# Designing a nanobody against coatomer subunit epsilon

A protein surface crowded with charged and polar side chains poses an awkward problem. Water already serves these groups well, so a binder must replace the hydrogen bonds it displaces while placing its own charges among neighbors of both signs. The site considered here, on a mostly helical stretch of eumetazoan coatomer subunit epsilon, mixes acids, bases and amides with a few aromatic and aliphatic residues.

The binder is a nanobody, a single antibody domain whose framework supports three variable loops, CDR1 to CDR3. All structures and binding effects described here come from computation, and none has been measured.

Target sequence: MAASGDVDELFEIRNSFYIGNYQLCINEAQKLHPSSRELAIEKDVYMYRAYTAQGKHRVVLDEVSSSSPSEVQPVRMLADYQQNPSKRDSILKLIEKKLNSSASQRL

Starting nanobody: QVQLQESGGGLVQPGGSLRLSCAASGDISSIIRMGWYRQSPGKQRELVATITRSGEKIHVYSVKGRFTISRENAKNAWYLQMNSLKPEDTGVYYCHAKLRDVGYSWGQGTQVTVSS

Computed backbone of the complex, before any changes:
């Protein structure tokens, strides 16, 4: 939430993101022209997190480069990680081995 | 900085077609999303369609199936193909660029009039 006396320009974007309405988050982010560079960067972080949550990793990977603000770089790393099946498969196999399920040997 | 120039507007009968063009100059590599917006008399400017750098397209419901946004990389140009035009599509159409470093650029607009 913005400091006392400030308008929270990102309220709709934050709210839609955290309730899981990722498409609304993206649509609102496309409409907004924030009043500061810092707010514009934060808006983009939410937008790319929402694209990542929708599985649209290529949007993030294509739009974020090493010249993009440092704040969006972790989101790019997450999108890259989620798109790489070998990394995900290794983690899932470890989790599966730790779960001594009576019914399941693998998923 | 990025400059946008629209063209292709005009007068057309209902059911007709127009193709709007948007030519970009300046720091083209900074453009991460292009969009078309329109403004009807007495109304606020509204989104029509967007295309991301990766090629993902979004069209608003009222134009889905009739309008198509596209890009021609070799010419740094974006297009809005408008088919099956209706009188309610009348308005000034603006090209809009979202820039990687949190900036925006707007074109000057091009008039589209759909009248019987």
């Amino acid at each position: 939430m913005a400091a006392s006396g400030d308008v929270d320009e990102l309220f709709e974007i934050r709210n839609s993101f955290y309730i899981g309405n990722y498409q609304l988050c993206i649509n609102e982010a496309q409409k907004l022209h924030p009043s500061s560079r810092e707010l514009a960067i934060e808006k983009d972080v939410y937008m790319y997190r929402a694209y990542t949550a929708q599985g649209k990793h290529r949007v993030v990977l294509d739009e974020v480069s090493s010249s993009s603000p440092s704040e969006v770089q972790p989101v790019r790393m997450l999108a890259d990680y989620q798109q790489n099946p070998s990394k995900r498969d290794s983690i899932l196999k470890l989790i599966e081995k730790k779960l001594n399920s009576s019914a399941s040997q693998r998923l | 900085q990025v400059q946008l120039q629209e063209s292709g507007g005009g007068l057309v009968q209902p059911g007709g077609s127009l193709r709007l063009s948007c030519a970009a100059s300046g720091d083209i590599s900074s453009i991460i999303r292009m969009g078309w917006y329109r403004q009807s008399p007495g109304k606020q400017r509204e989104l029509v369609a967007t295309i991301t750098r990766s090629g993902e397209k979004i069209h608003v419901y009222s134009v889905k199936g009739r309008f198509t946004i596209s890009r021609e990389n070799a010419k740094n140009a974006w297009y809005l193909q408008m088919n099956s035009l209706k009188p309610e599509d009348t308005g000034v159409y603006y090209c809009h660029a979202k820039l990687r470093d949190v900036g925006y650029s707007w074109g000057q607009g091009t008039q589209v009039t759909v009248s019987s």

Residues are numbered sequentially along each chain, without an antibody numbering scheme. Each step makes one or more replacements in the nanobody and compares the result with the reference, the best design so far. The first reference is the starting sequence, which has no reliable modelled position on the target.

## Step 1: T52E

Replacing threonine with glutamate in CDR2 gives a predicted loss. The change trades a short, neutral side chain for a longer, negatively charged one. Neither version settles into a dependable pose, so no particular contact can be blamed, and T52 stays.

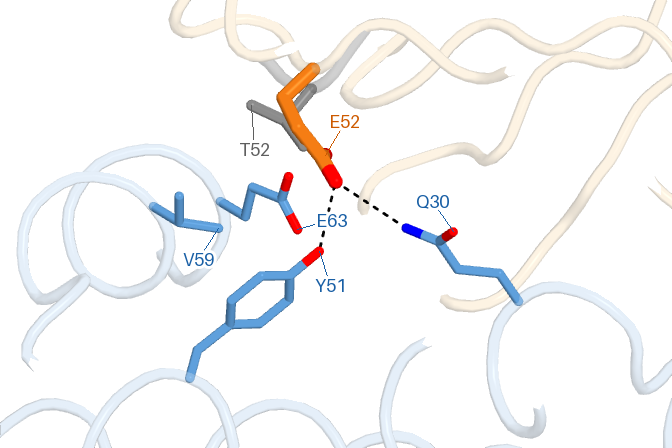
T52E is shown with target Q30, Y51, V59 and E63, with the old side chain in gray, the new one in orange and target residues in blue. The close-ups each come from a single predicted structure, whose polar contacts are dashed; a bond that most other predictions lack is treated as absent in the text.

## Step 2: S54W

With tryptophan in place of serine, also in CDR2, predicted binding is weaker. A large aromatic ring offers plenty of surface to bury, but only if there is somewhere to put it. The placement of the nanobody remains too uncertain to say what the ring meets, and S54 is retained.

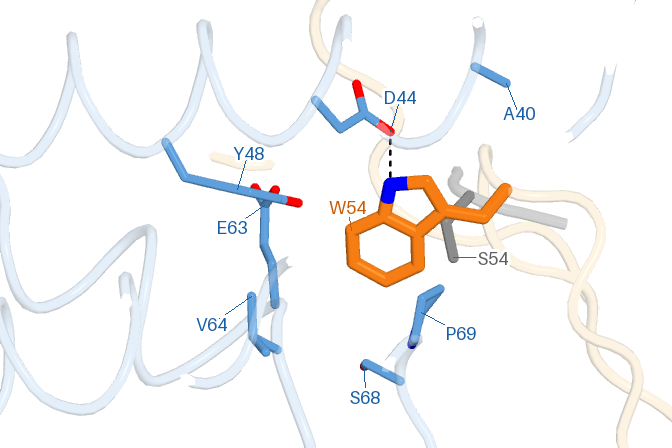
S54W is shown with target residues including D44, Y48, E63 and P69, with the old binder laid onto the new pose.

## Step 3: I58T

The CDR2 replacement I58T is predicted to be advantageous and gives a new reference. The complex now has a credible pose, in which binder T58 grazes the helical target residues N27 and Q30. Threonine is smaller than isoleucine and carries a hydroxyl, which may sit more comfortably beside two amides. Such light contact, however, hardly explains the whole improvement.

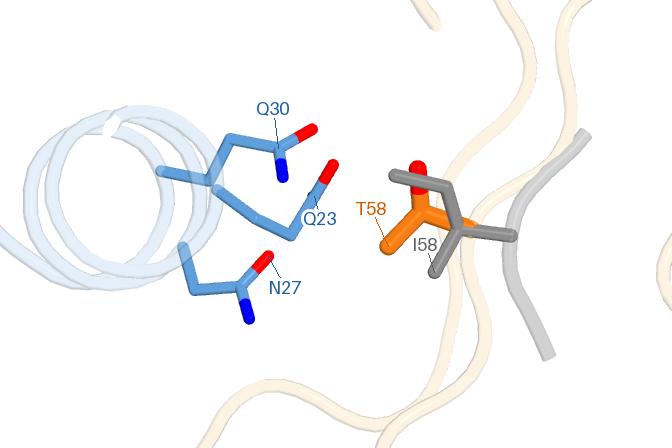
I58T is shown with target Q23, N27 and Q30.

## Step 4: I32P

Proline at position 32 in CDR1 brings a predicted loss. In the reference, binder I32 rests against target E63, whereas the variant has no trustworthy pose. Proline restricts the backbone and lacks an amide hydrogen, so it may disturb the loop as well as remove the isoleucine's packing surface. I32 is kept.

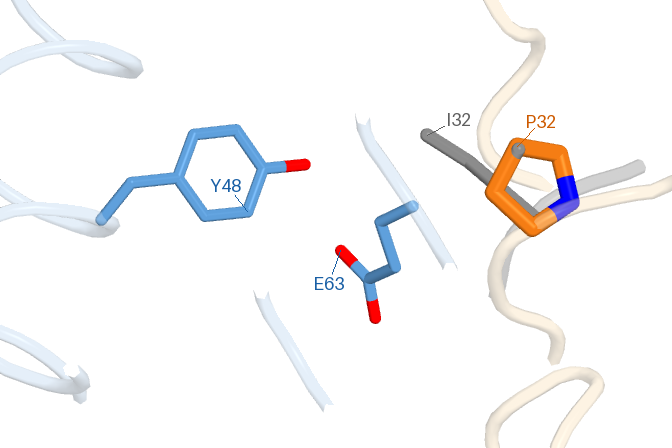
I32P is shown with target Y48 and E63.

## Step 5: I32K and S54D

Together, I32K in CDR1 and S54D in CDR2 cause a large predicted loss. Binder I32 and S54 lie against target E63 and R58 respectively, so each new charge looks complementary on paper. Yet the variant no longer docks convincingly. A charge must reach its partner with suitable geometry to repay the cost of shedding water, and that may fail here. The two effects cannot be separated, and neither replacement is kept.

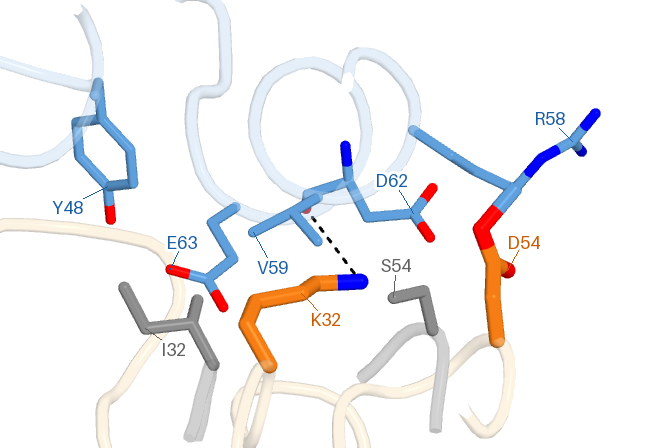
I32K and S54D are shown with target residues including R58, D62 and E63.

## Step 6: H96D

H96D, at the base of CDR3, is predicted to be tolerated, with essentially no change in binding. Binder H96 forms a hydrogen bond with H33 in a target loop, and aspartate does the same. Preserving that bond may be why such different side chains fare alike. With nothing gained, the reference keeps H96.

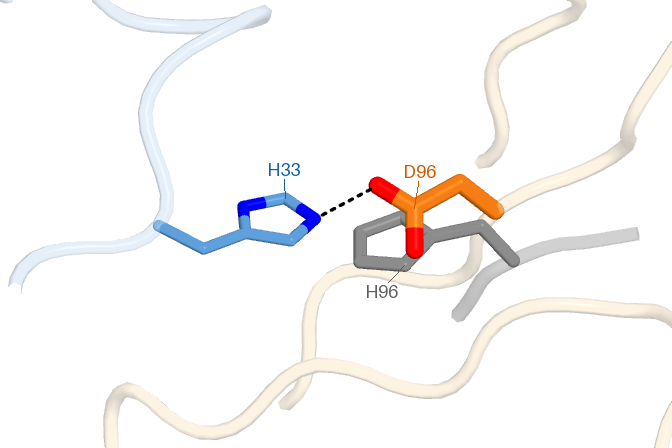
H96D is shown with target H33.

## Step 7: T58F

Predicted binding is stronger with T58F in CDR2, and this design becomes the reference. Where threonine only brushes target N27 and Q30, phenylalanine packs against N27. A flat ring can lie over an amide and cover it without needing a hydrogen bond. Since the nonpolar isoleucine fares worse than threonine here, shape probably matters more than hydrophobicity alone.

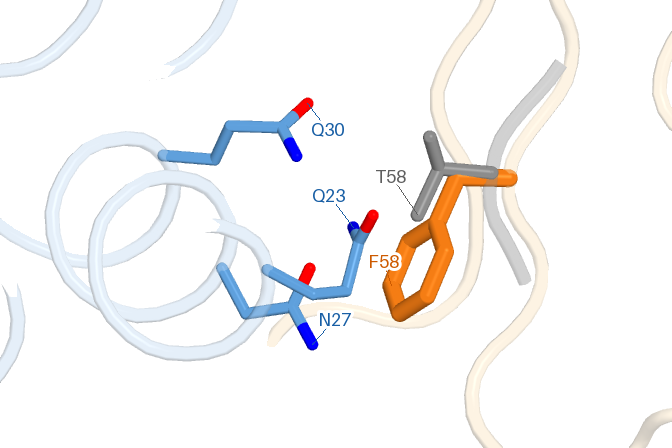
T58F is shown with target Q23, N27 and Q30.

## Step 8: R53Y and Y104I

Combining R53Y in CDR2 with Y104I in CDR3 leaves predicted binding about the same. Binder Y53 packs against target D62, as the arginine does. Binder I104 keeps the tyrosine's packing on target H33 but has no hydroxyl to maintain its hydrogen bond with target K43.

Elsewhere, binder Y37 gains a hydrogen bond to target H33 and binder F58 reaches target Q30. Meanwhile binder T50, S54 and V102 lose their packing on target Q30, D62 and A40, respectively. These changes may roughly cancel, and the pair is not carried forward.

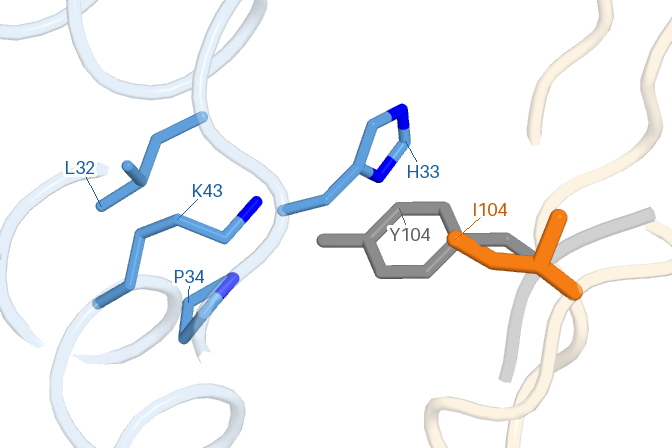
Y104I is shown with target L32, H33, P34 and K43.

## Step 9: V102P and Y104H

The CDR3 replacements V102P and Y104H produce a predicted gain, and both enter the reference. Binder V102 packs against target R37, A40, I41 and P69, whereas proline only skims R37 and P69. Binder H104 has no persistent partner, giving up the tyrosine's contacts with target H33 and K43.

Binder F58 adds packing on target Q30, but binder Y37 loses a hydrogen bond to that residue's backbone, and binder T50 and S54 lose packing on target Q30 and D62. The contacts do not explain the gain, and neither replacement can be credited alone.

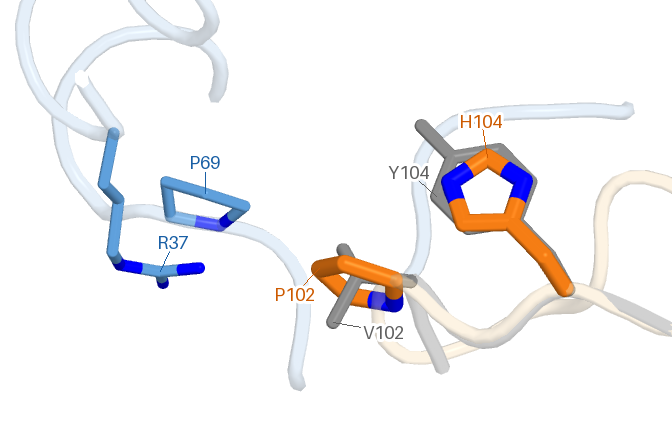
V102P and Y104H are shown with target R37 and P69, with the old binder laid onto the new pose.

## Step 10: E56D and P102L

E56D in CDR2 and P102L in CDR3 are jointly predicted to be advantageous, so the reference takes both. The shorter binder D56 preserves the salt bridge and packing with target K56, although it no longer reaches target V59. Binder L102 turns the proline's glancing contact into packing against target R37, I41 and P69. Leucine suits these nonpolar side chains and the hydrocarbon stem of the arginine. That is a plausible source of the gain, though this step cannot separate the two replacements.

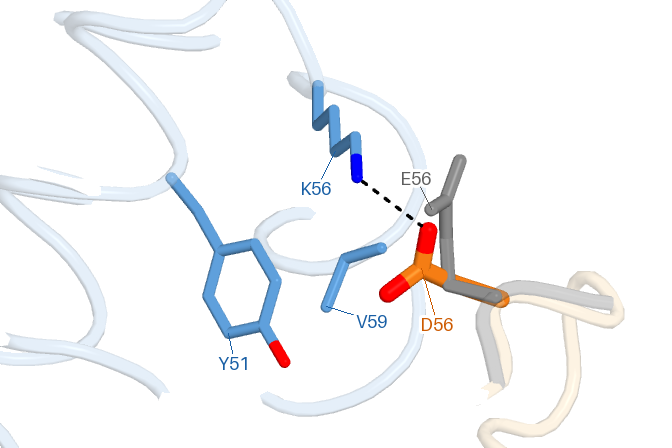
E56D is shown with target Y51, K56 and V59.

## Step 11: D56S and F58R

Predicted binding is much weaker when CDR2 carries both D56S and F58R, and the model loses any dependable pose. Serine cannot reproduce the salt bridge between binder D56 and target K56. Arginine removes the ring that covers target N27 and Q30 and adds a positive charge to a loop that sits beside the target's lysine. Either change could be responsible, and the reference stands.

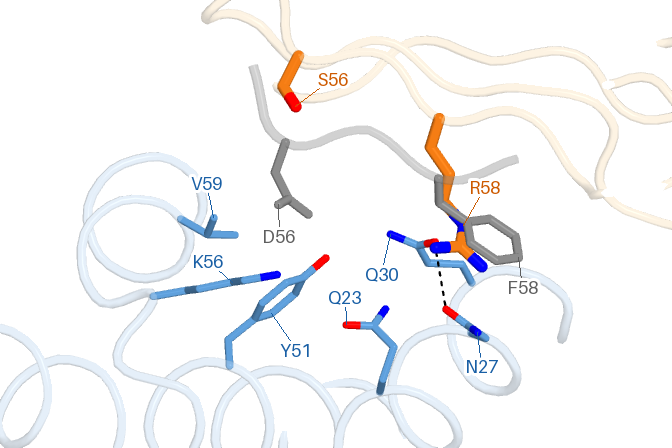
D56S and F58R are shown with target residues including N27, Q30 and K56.

## Step 12: I32K and R100T

I32K in CDR1, this time with R100T in CDR3, is predicted to be damaging. Binder K32 still packs on target E63 and adds a salt bridge with target D44 and a hydrogen bond with target Y48. Binder R53 also gains a hydrogen bond to the backbone of target D62. Binder T100, however, loses the arginine's packing on target S65.

The new polar contacts may not repay the cost of partly burying a lysine, or removing R100 may be what hurts. A richer set of contacts does not guarantee a better design, and both replacements are dropped.

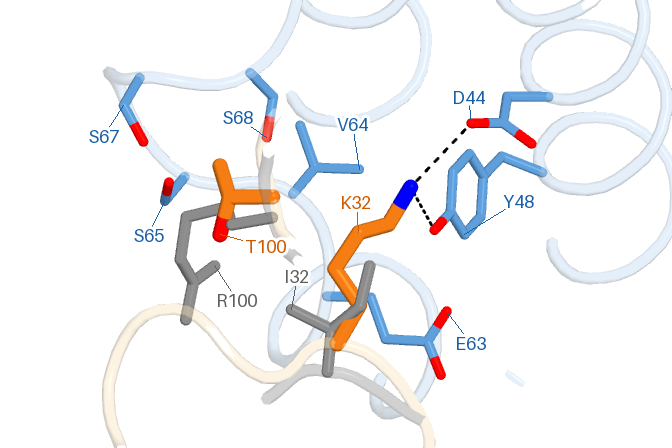
I32K and R100T are shown with target residues including D44, Y48, E63 and S65.

## Step 13: I32R and F58A

A large predicted loss follows I32R in CDR1 combined with F58A in CDR2. The nanobody can no longer be placed reliably. Arginine puts a long, charged side chain where binder I32 meets target E63, while alanine strips away the ring lying on target N27 and Q30. Two packing contacts are disturbed at once, so the blame cannot be divided. The reference is unchanged.

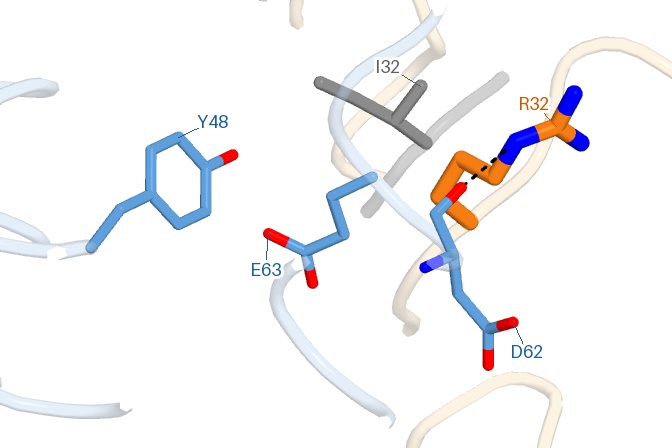
I32R is shown with target Y48, D62 and E63.

## Step 14: K98R and H104N

With K98R and H104N in CDR3, predicted binding is stronger, and the pair is carried forward. Binder R98 keeps the lysine's salt bridge with target D44 and remains close to the like charge of target K43. Binder N104 just brushes target H33, as the histidine does in the reference, and binder R100 loses its packing on target S65.

Arginine spreads its charge over a broad, flat group, which might suit a position between an acid and a base. The nearly unchanged contacts do not establish this, however, and the gain belongs to the pair.

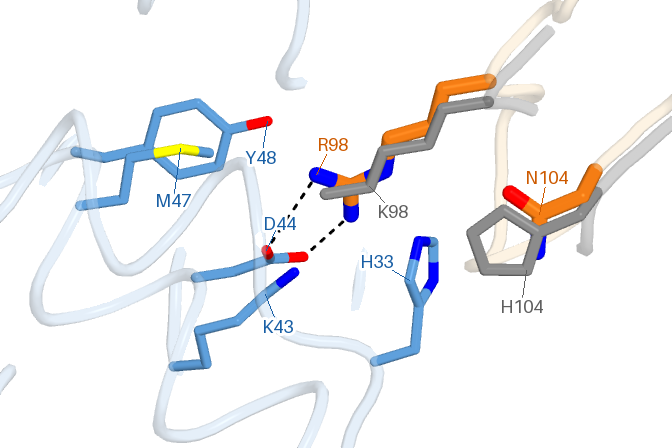
K98R and H104N are shown with target residues including H33, K43 and D44.

## Step 15: I32F and S54R

Introducing I32F in CDR1 and S54R in CDR2 is predicted to be severely damaging. The pose shifts, although binder F32 still packs on target E63. Binder R54 packs against target D62 and forms a salt bridge with it, but also lies near the positive charge of target R58, against which the serine rests.

Binder L102 picks up packing on target Y48, P69 and V72. In exchange, binder R33 loses its hydrogen bond to target Q30 and its packing on target M47, and binder Y37 loses its hydrogen bond to target H33. Added bulk, charge repulsion or both may push the nanobody off these partners. Neither replacement is kept.

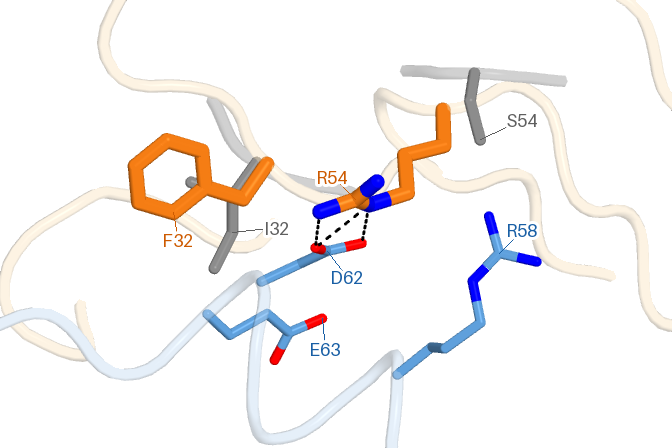
I32F and S54R are shown with target R58, D62 and E63, with the old binder laid onto the new pose.

## Step 16: D56E

Restoring glutamate in CDR2 with D56E is predicted to be neutral, so D56 remains. Both acids pack against target K56 and form a salt bridge with it, and the longer one also reaches target V59. Length appears to matter little as long as the charges pair. This suggests that P102L supplies most of the predicted gain in step 10.

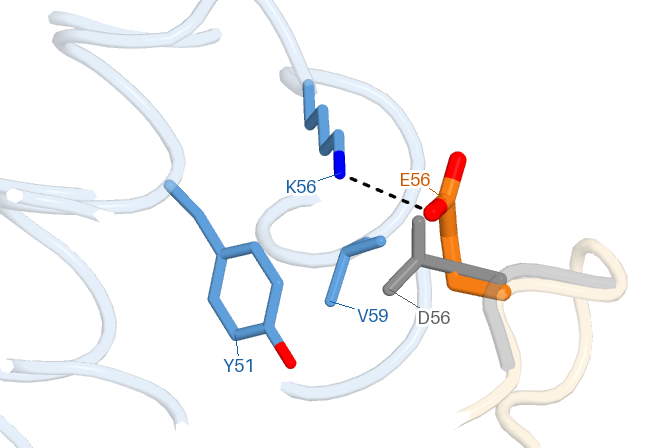
D56E is shown with target Y51, K56 and V59.

## Step 17: F58D

On its own, F58D in CDR2 causes a large predicted loss and is not kept. Binder D58 forms a salt bridge with target K56 but abandons the ring's packing on target N27 and Q30. Binder R33 also loses its packing on target M47, and binder Y37 its hydrogen bond to target H33. The ring probably helps seat the wider interface, a role that another ion pair with an already partnered lysine does not fill.

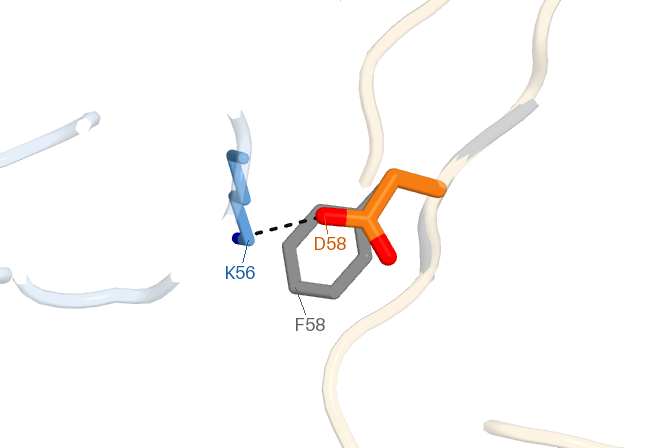
F58D is shown with target K56, with the old binder laid onto the new pose.

## The final design

The best design overall is the reference established in step 14. It differs from the start by E56D, I58F, K98R, V102L and Y104N. Its predicted binding is much stronger than that of the starting nanobody, and its interface is modelled with confidence.

Final nanobody: QVQLQESGGGLVQPGGSLRLSCAASGDISSIIRMGWYRQSPGKQRELVATITRSGDKFHVYSVKGRFTISRENAKNAWYLQMNSLKPEDTGVYYCHARLRDLGNSWGQGTQVTVSS

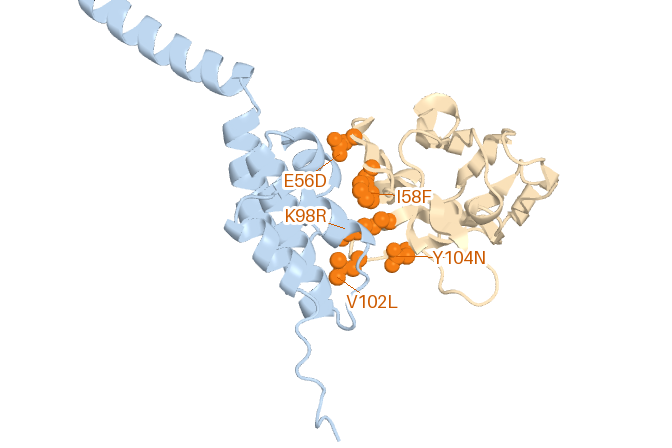
The whole final complex is shown with the target in pale blue, the binder in pale orange and the side chains that differ from the start as orange spheres.

## What this target wants from a binder

The predictions favor well-fitted packing supported by a few well-placed charges. The clearest preference is for phenylalanine at binder position 58, lying over target N27 and Q30. Leucine is favored at position 102, where it finally packs on target R37, A40 and I41. Either acid serves at position 56 opposite target K56, and arginine at position 98 pairs with target D44, though its advantage is seen only together with N104.

Several unchanged residues complete the modelled interface. Binder R33 forms a salt bridge with target E63, hydrogen bonds to target Q30 and Y51, and packs on target M47 and Y51. In the framework, binder Y37 packs and hydrogen bonds with target H33, and binder L47 rests on target Q30 and K31. In CDR2, binder T50 hydrogen bonds to target Q30, while binder T52, R53 and S54 lie against target V59, D62 and R58, respectively. Of these, R33, Y37, L47 and T50 are never varied, so their importance is inferred from the structure alone.

The predictions also favor keeping isoleucine at binder position 32, against target E63, and small neutral side chains at 52 and 54. Every variant that alters these positions fares worse, although many carry a second replacement and the earliest lack a reliable pose. They argue against trading the ring at 58 for a charged or very small side chain, and against adding a charge simply because an opposite one lies nearby. On this surface, a new salt bridge repeatedly comes with weaker predicted binding when existing packing is lost along the way.